A serine set in a helix, with an aspartate just before it and a hydrophobic surface alongside, is the landmark of this site on isochorismatase from Actinomycetes. The sequence used may cover just one domain of the enzyme.

Target sequence: MLDRTTILADTARILEVEPDELDPTVNLVDQGLDSVRLMALVEQWRSAGADIDFVSLASEPDLEQWCALLGGQ

The binder is a 125-residue nanobody, and both chains are numbered sequentially, without an antibody numbering scheme.

Starting nanobody: QVQLVESGGGLVQAGGSLRLACIASGRTSGIETMAWFRQAPGKEREFVAAINWRGDSTYYGESVKGRFTISRDNAKNTVYLQMNRLKPEDTAVYFCAAILLITGPDGRRKFVEFWGQGTQVTVSS

Co-folded model of the target and the binder:
Amino acid sequence: MLDRTTILADTARILEVEPDELDPTVNLVDQGLDSVRLMALVEQWRSAGADIDFVSLASEPDLEQWCALLGGQ
Amino acid sequence: QVQLVESGGGLVQAGGSLRLACIASGRTSGIETMAWFRQAPGKEREFVAAINWRGDSTYYGESVKGRFTISRDNAKNTVYLQMNRLKPEDTAVYFCAAILLITGPDGRRKFVEFWGQGTQVTVSS
């Protein structure tokens, strides 16, 4: 459903940075993610049809894990 | 570890108001965010609102923005959801959630959530 480019763009937007400012090797909490912002992303992606929940993304808050979960439905 | 009890649900006519409360107990010192979710029959659980437990940040789902207000009273370990101009589509079981930031056994930071049992809100037309 969601590809890597979309995941990066949405994450960058909620963190108020440009996509090239995200470091995919660094935990998203260390890049400014908090649980309010994560909830916003989960809601947005579920509205777009992703079959995920907060727990799935919250347990591993990093871009590579998220791409695997959201792309591999 | 964290126990959550919701209250304030009930039956109300469209256009009316309700105020939900959620009281947290147990190991509440680690709470980062309190949130409300809702689930209507046959639908997926939907995010409603969230508030930072120590800061001023709030976020609202698009369908409730402008009508619902989340607030907190840390002295009572309580979060509130003021629901105004209620519509029949707001009918759902409303769940309180507490979100903690922890360091897992692998040394990586992650979020853990605890959920209440829910309170029913029914909005008649």
């Amino acid at each position: 459903m969601l590809d890597r480019t979309t995941i990066l763009a949405d994450t960058a937007r909620i963190l108020e940075v440009e996509p090239d400012e995200l470091d995919p090797t660094v935990n998203l909490v260390d890049q400014g993610l908090d649980s309010v912002r994560l909830m916003a992303l989960v809601e947005q992606w579920r509205s777009a049809g992703a079959d995920i929940d907060f727990v799935s993304l919250a347990s591993e808050p990093d871009l590579e894990q998220w791409c695997a979960l959201l792309g591999g439905q | 570890q964290v126990q959550l009890v919701e209250s304030g649900g009930g039956l109300v006519q469209a256009g009316g108001s309700l105020r939900l409360a959620c009281i947290a107990s147990g190991r509440t010192s680690g709470i980062e965010t309190m949130a409300w979710f809702r689930q209507a029959p046959g639908k997926e659980r939907e995010f409603v609102a969230a508030i930072n437990w120590r800061g001023d940040s709030t976020y609202y789902g698009e369908s409730v923005k402008g009508r619902f207000t989340i607030s907190r009273d840390n002295a009572k370990n309580t979060v509130y959801l003021q629901m105004n101009r209620l519509k029949p589509e707001d009918t759902a079981v409303y769940f309180c959630a507490a979100i903690l930031l922890i360091t897992g056994p692998d040394g990586r930071r992650k979020f853990v959530e605890f959920w209440g049992q829910g309170t029913q809100v029914t909005v008649s037309s």

Nothing here has been measured: every structure and every outcome is a computed prediction.

The serine is the target's S35, and at the outset it takes hydrogen bonds from E32 and T33 in the nanobody's CDR1. The framework and CDR2 cover the target's M39, A40 and E43 farther along the helix. CDR3 runs across the target's V29, F54 and A58 and brings two arginines up to its D30 and D62.

Y59M + F111Y, in CDR2 and CDR3 respectively, is predicted to be harmless, with no real gain. The methionine keeps the tyrosine's contact with the target's A40 and adds M39. At 111, the new hydroxyl offers a polar group, and the residue now hydrogen-bonds to the backbone of the target's L33 and S35, but it stops packing against L33 and L38. Those effects may offset each other. The starting design stays.

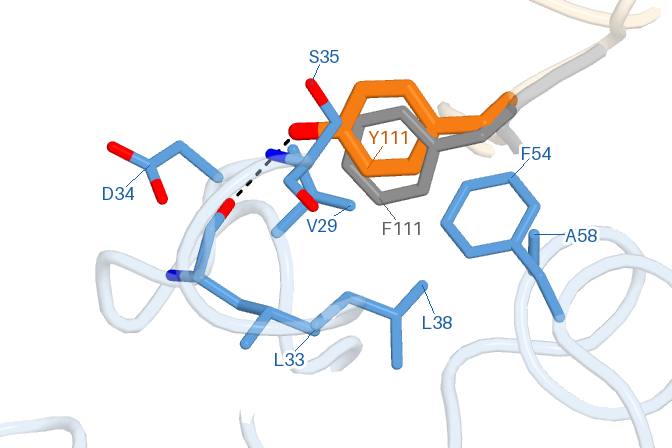
F111Y beside the target's V29, L33, S35, L38 and A58, with the old side chain in gray, the new one in orange and target residues in blue. Dashes in these pictures mark polar contacts in a single prediction; the text follows the consensus of the predictions, so the two can differ.

E113R, in CDR3, is computed to be neutral and is not kept. The glutamate lies against the target's V55, whereas the arginine lies against F54. Neither forms a salt bridge, which may be why reversing the charge matters so little.

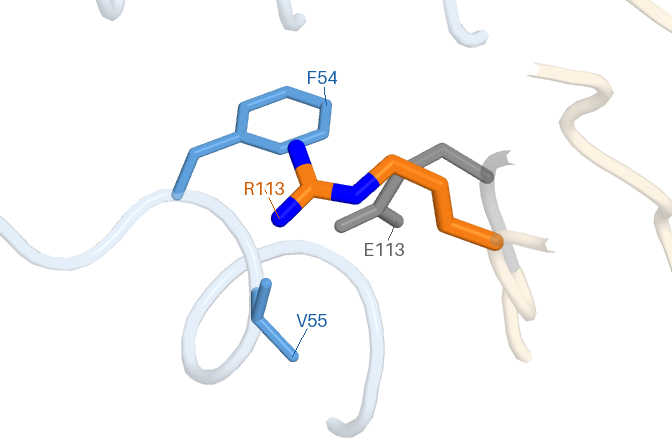
E113R with the target's F54 and V55.

For I51T, in CDR2, the predicted effect is harmless but no improvement. Isoleucine and threonine both just graze the target's V36, so there is little direct contact to lose. Elsewhere the binder's E32 gains a hydrogen bond to the target's S35 backbone and its S57 settles against V36. The starting design remains the best so far.

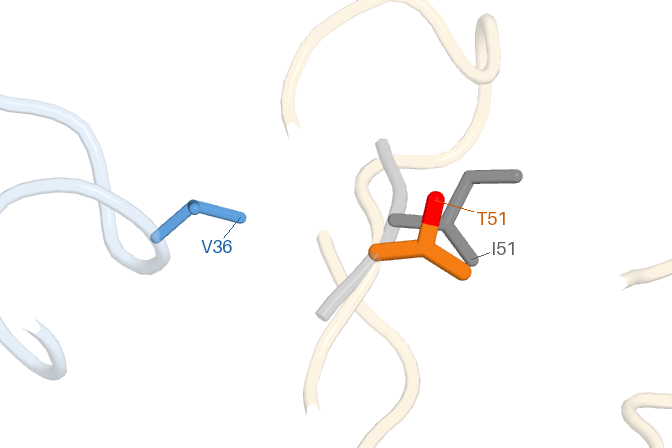
I51T near the target's V36.

I51R is predicted to be helpful and becomes the best design so far. The arginine also only skims the target's V36, and the binder's E32 and S57 make the same new contacts as they do in the threonine mutant, which gains nothing. The contacts therefore do not explain the improvement.

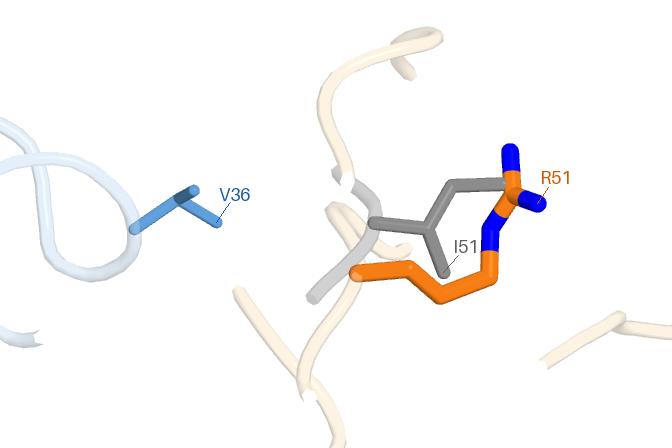
I51R near the target's V36.

With R51 in place, Y59V + R108S comes out neutral in the computation and is set aside. The binder's Y59 now spans the target's M39, A40 and E43, while valine touches V36 and A40. In CDR3, serine gives up the arginine's salt bridge to the target's D62 and scarcely reaches N27. That bridge seems dispensable, although a new backbone hydrogen bond from the binder's E62 to the target's E43 could be compensating.

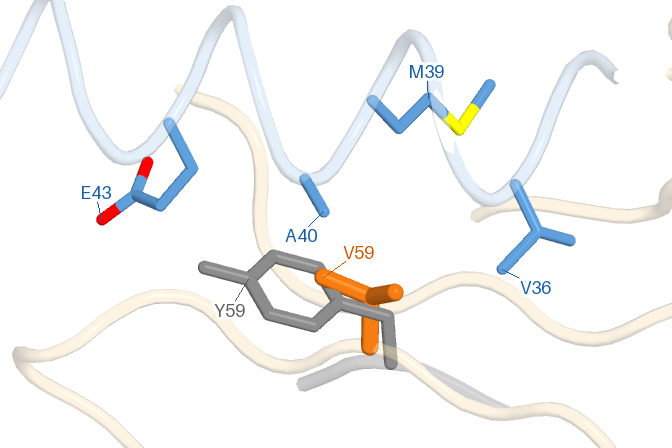
Y59V with the target's V36, M39, A40 and E43.

N52S + R108K is predicted to be harmless, leaving the best design so far unchanged. In CDR2, asparagine and serine both sit at the fringe of the interface near the target's V36. Lysine keeps the positive charge at 108 but loses the salt bridge to the target's D62, again suggesting that this ion pair contributes little.

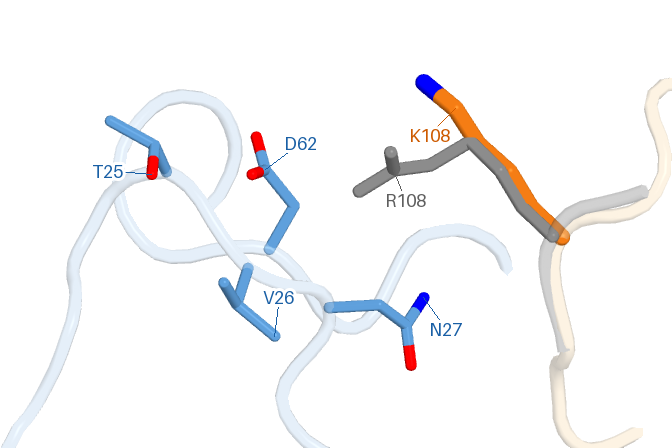
R108K with the target's N27 and D62.

L101Y + K110I, both in CDR3, is computed to be strongly unfavorable and is dropped. Beforehand, the leucine rests on the target's V29 and the lysine on its S59. The mutant cannot be placed reliably on the target, so there are no new contacts to interpret. A bulky ring might crowd V29, or a branched side chain might disturb the loop, but the two changes cannot be separated.

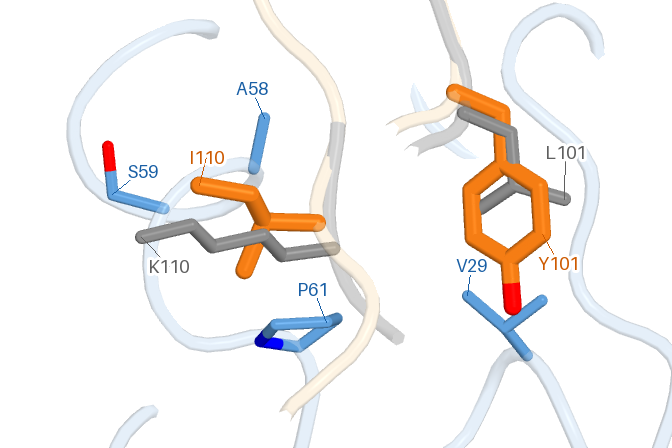
L101Y + K110I with the target's V29, A58, S59 and P61.

T33S + E113G is predicted to be helpful, and both changes are carried forward. Serine preserves the CDR1 hydrogen bond to the target's S35 while shedding the threonine's contact with V36. Glycine gives up the target's V55, and the framework's F37 comes away from M39. Since contacts are only lost, they do not account for the gain, though it appears that position 33 can manage without its methyl group.

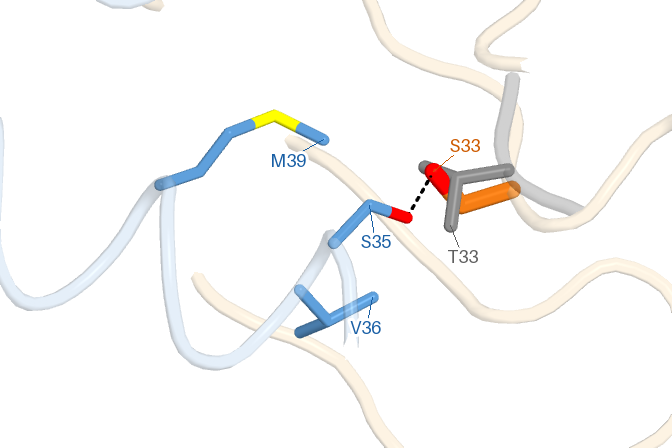
T33S with the target's S35, V36 and M39.

The computed effect of E32D + R109K is favorable, making this the best design so far. The binder's E32 hydrogen-bonds to both the side chain and the backbone of the target's S35, but it also brings its negative charge close to D34. The shorter aspartate keeps those bonds without that close approach. In CDR3, lysine reproduces the arginine's backbone hydrogen bond to the target's N27, its packing on V29 and its salt bridge with D30. Relief of repulsion is a plausible reason for the gain, though neither change is tested alone.

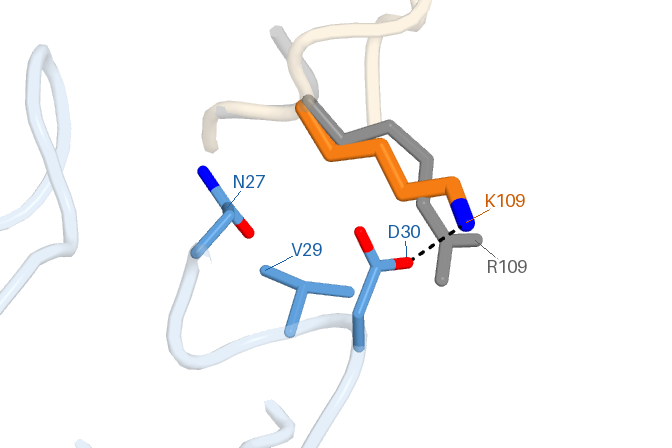
R109K with the target's N27, V29 and D30.

R108Y + K110S is predicted to be helpful and is adopted. Where arginine offers only a salt bridge to the target's D62, tyrosine hydrogen-bonds to that residue and lies against N27, E60 and P61. An aromatic ring suits a proline-containing loop, giving it a flat surface to pack against. Serine at 110 keeps the contact with the target's S59. The broader fit at 108 may well be the reason, but the result belongs to the pair.

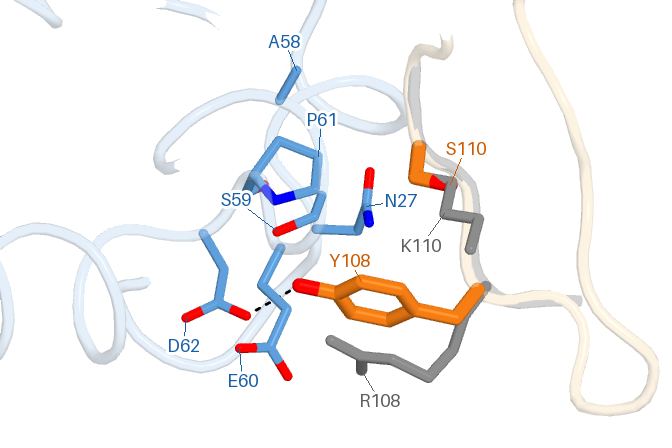
R108Y + K110S with the target's N27, S59, E60, P61 and D62.

S33F + T58L is predicted to be very harmful and is discarded. Phenylalanine packs against the target's S35, V36 and M39 but cannot make the serine's hydrogen bond to S35. In CDR2, position 58 goes from a glancing contact with V36 to no lasting contact. The binder's A35 and A50 also leave M39, and its E44 loses a salt bridge with the target's R46 and ends up near the like-charged D51. This suggests that the added bulk shifts the nanobody on the helix.

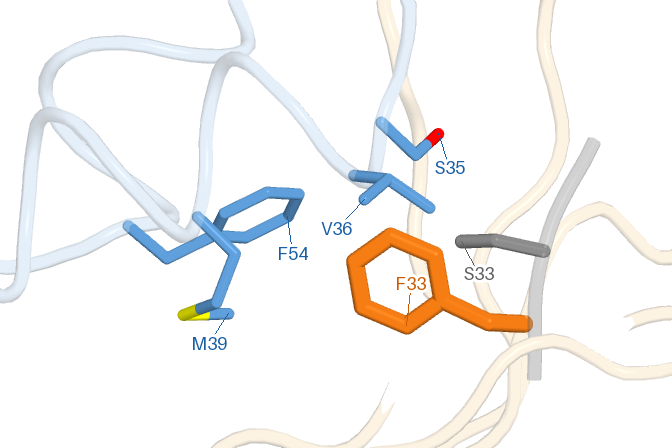
S33F with the target's S35, V36, M39 and F54.

Y108T + F111R is computed to be highly unfavorable, so the best design so far stands. No dependable binding arrangement emerges. The changes remove both the ring lying on the target's P61 loop and the phenylalanine nestled among its V29, D34, S35 and L38. Small residues at 108 are tolerated in earlier mutants, so suspicion falls on putting a charge into the largely hydrophobic pocket at 111, although this pair cannot prove it.

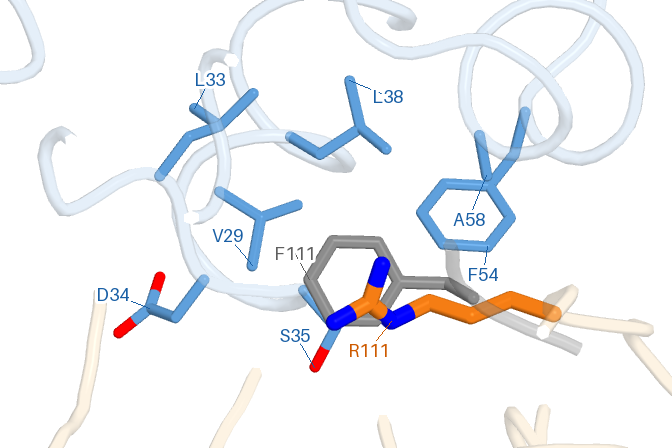
F111R with the target's V29, L33, D34, S35, L38 and A58.

On its own, D32Y is predicted to be severely harmful and is not retained. Tyrosine packs against the target's D34 and S35 but loses the aspartate's hydrogen bonds to the S35 side chain and backbone. A compact carboxylate can accept bonds from both a hydroxyl and a backbone NH, and ring packing is apparently a poor substitute. A new backbone hydrogen bond from the binder's R45 to the target's R46 does not rescue it.

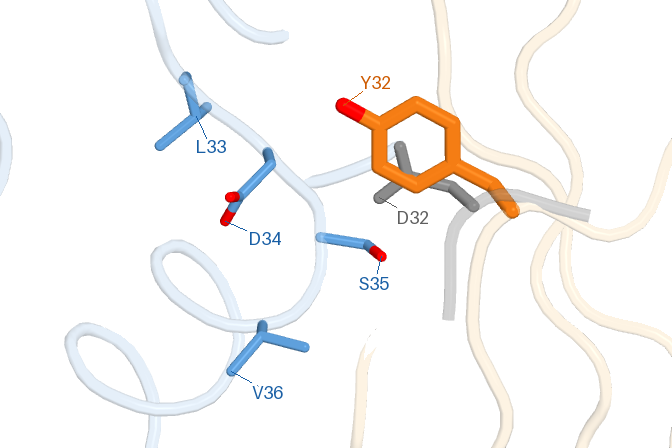
D32Y with the target's L33, D34, S35 and V36.

N52G + G113I is computed to be favorable and takes over as the best design so far. The binder's N52, which by now hydrogen-bonds to the target's D34, becomes a glycine that only brushes V36. Isoleucine at 113 packs against the target's F54, where glycine makes no steady contact. Around the target's M39, the binder's F37 returns while A35 and A50 withdraw. A hydrophobic partner for F54 could help, but arginine touches that ring without benefit, and the glycine at 52 may share the credit.

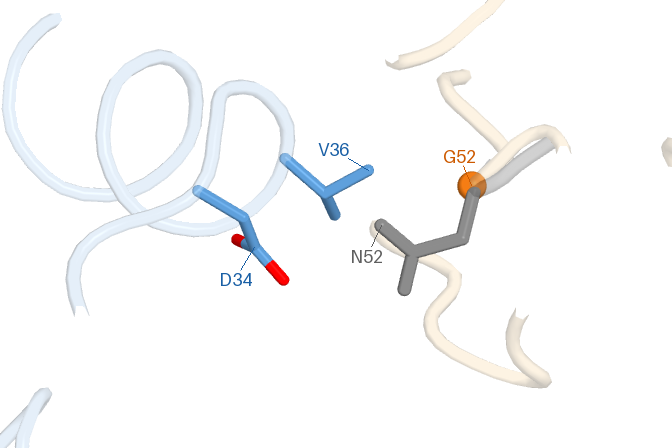
N52G with the target's D34 and V36.

S33A + Y59R is predicted to be harmful and is left behind. Alanine lacks the hydroxyl that bonds to the target's S35 and hardly touches it. Arginine at 59 exchanges the tyrosine's contact with the target's E43 for one with V36, keeping A40 but forming no salt bridge. Either change could be responsible, though the loss at S35 echoes the phenylalanine mutant at position 33.

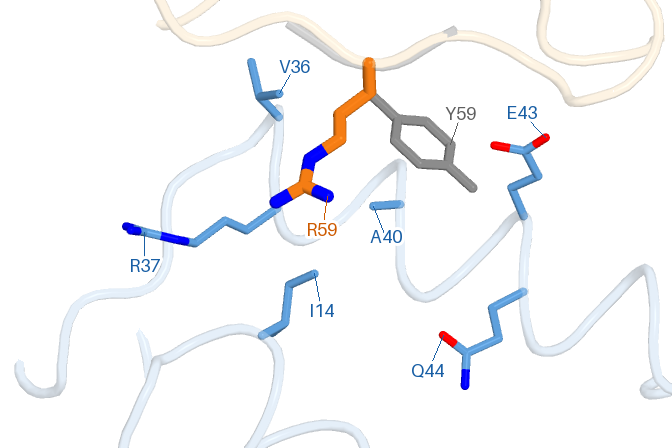
Y59R with the target's V36, R37, A40 and E43.

For Y108M + K109Y, the computed outcome is unfavorable, and neither change is kept. Methionine holds on to the target's N27 but loses E60, P61 and the hydrogen bond to D62. Tyrosine at 109 retains the backbone bond to N27 and the packing on V29, yet it can only lean against D30 where lysine forms a salt bridge. Both positions thus give up a polar interaction with an aspartate, which probably contributes to the decline.

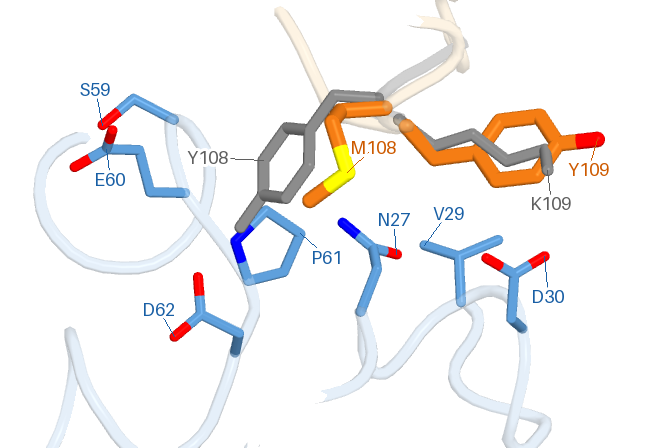
Y108M + K109Y with the target's N27, V29, D30, E60, P61 and D62.

D32K is predicted to be harmful, and the aspartate stays. A positive charge might seem well placed near the target's D34, but lysine makes no salt bridge there and is left almost out of contact with S35. The binder's S57 also loses V36. Together with the tyrosine mutant, this suggests that accepting hydrogen bonds from S35 matters more at position 32 than complementing the nearby charge.

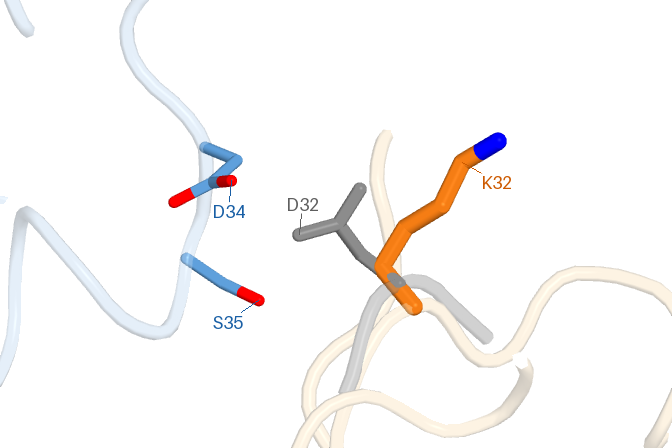
D32K with the target's D34 and S35.

Y59D + I113Y is computed to be unfavorable and is not adopted. Aspartate still touches the target's A40 but places a negative charge next to E43. Tyrosine at 113 lies against the target's A58 instead of F54, and the binder's I99 and F111 lose F54 too. The binder's F37 picks up that ring and its A35 and A50 regain M39, evidently not enough to compensate. Charge repulsion and rearranged packing are both plausible causes.

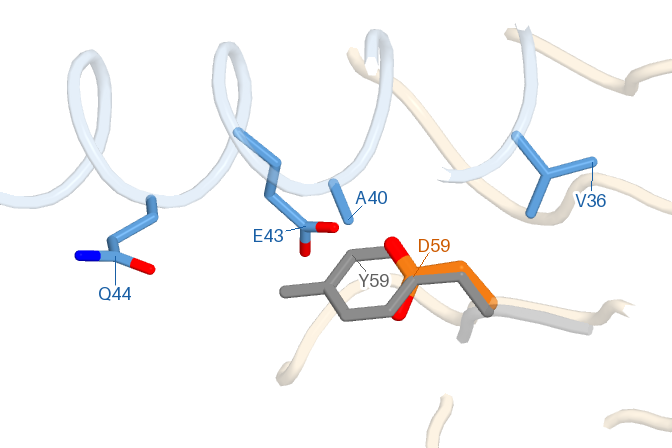
Y59D with the target's V36, A40, E43 and Q44.

The best design overall is the one reached with N52G + G113I. Relative to the start it carries E32D + T33S + I51R + N52G + R108Y + R109K + K110S + E113I. It is predicted to be far more favorable than the starting nanobody, and its interface is modelled with confidence.

Final nanobody: QVQLVESGGGLVQAGGSLRLACIASGRTSGIDSMAWFRQAPGKEREFVAARGWRGDSTYYGESVKGRFTISRDNAKNTVYLQMNRLKPEDTAVYFCAAILLITGPDGYKSFVIFWGQGTQVTVSS

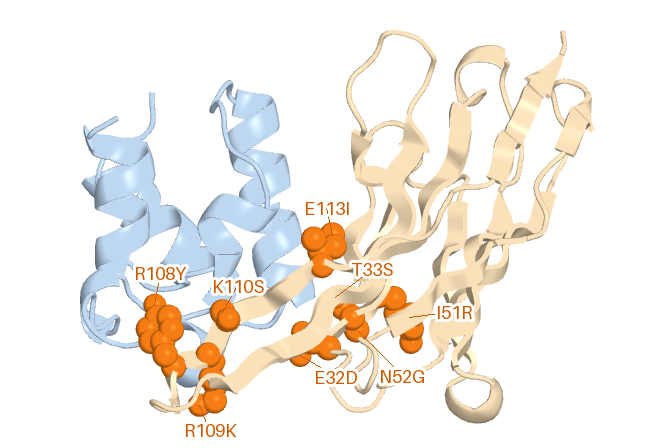
The whole final complex, with the target in pale blue, the binder in pale orange and the side chains that differ from the start as orange spheres.

The predictions favor a binder that meets the target's S35 with small hydrogen-bonding side chains: aspartate at 32 and serine at 33. Position 32 has the most direct evidence, since tyrosine and lysine each do harm alone. In CDR3 they favor phenylalanine at 111, or tyrosine as a tolerated alternative, filling the pocket by the target's V29 and L38 and pairing backbone to backbone with A58. Around it, the favored design has aliphatic residues at 99, 101 and 113 against the target's M39, V29 and F54, a positive residue at 109 for D30, and tyrosine at 108 across P61 and D62, with serine beside it at 110. The binder's F37, F47 and an uncharged residue at 59 cover the helix from M39 to E43. Arginine at 51 is favored too, for reasons the contacts do not reveal.

The predictions argue against bulk or loss of hydrogen bonding opposite S35. More tentatively, because these changes come in pairs, they also argue against a charge at 59 or 111, tyrosine at 101, 109 or 113, and isoleucine at 110.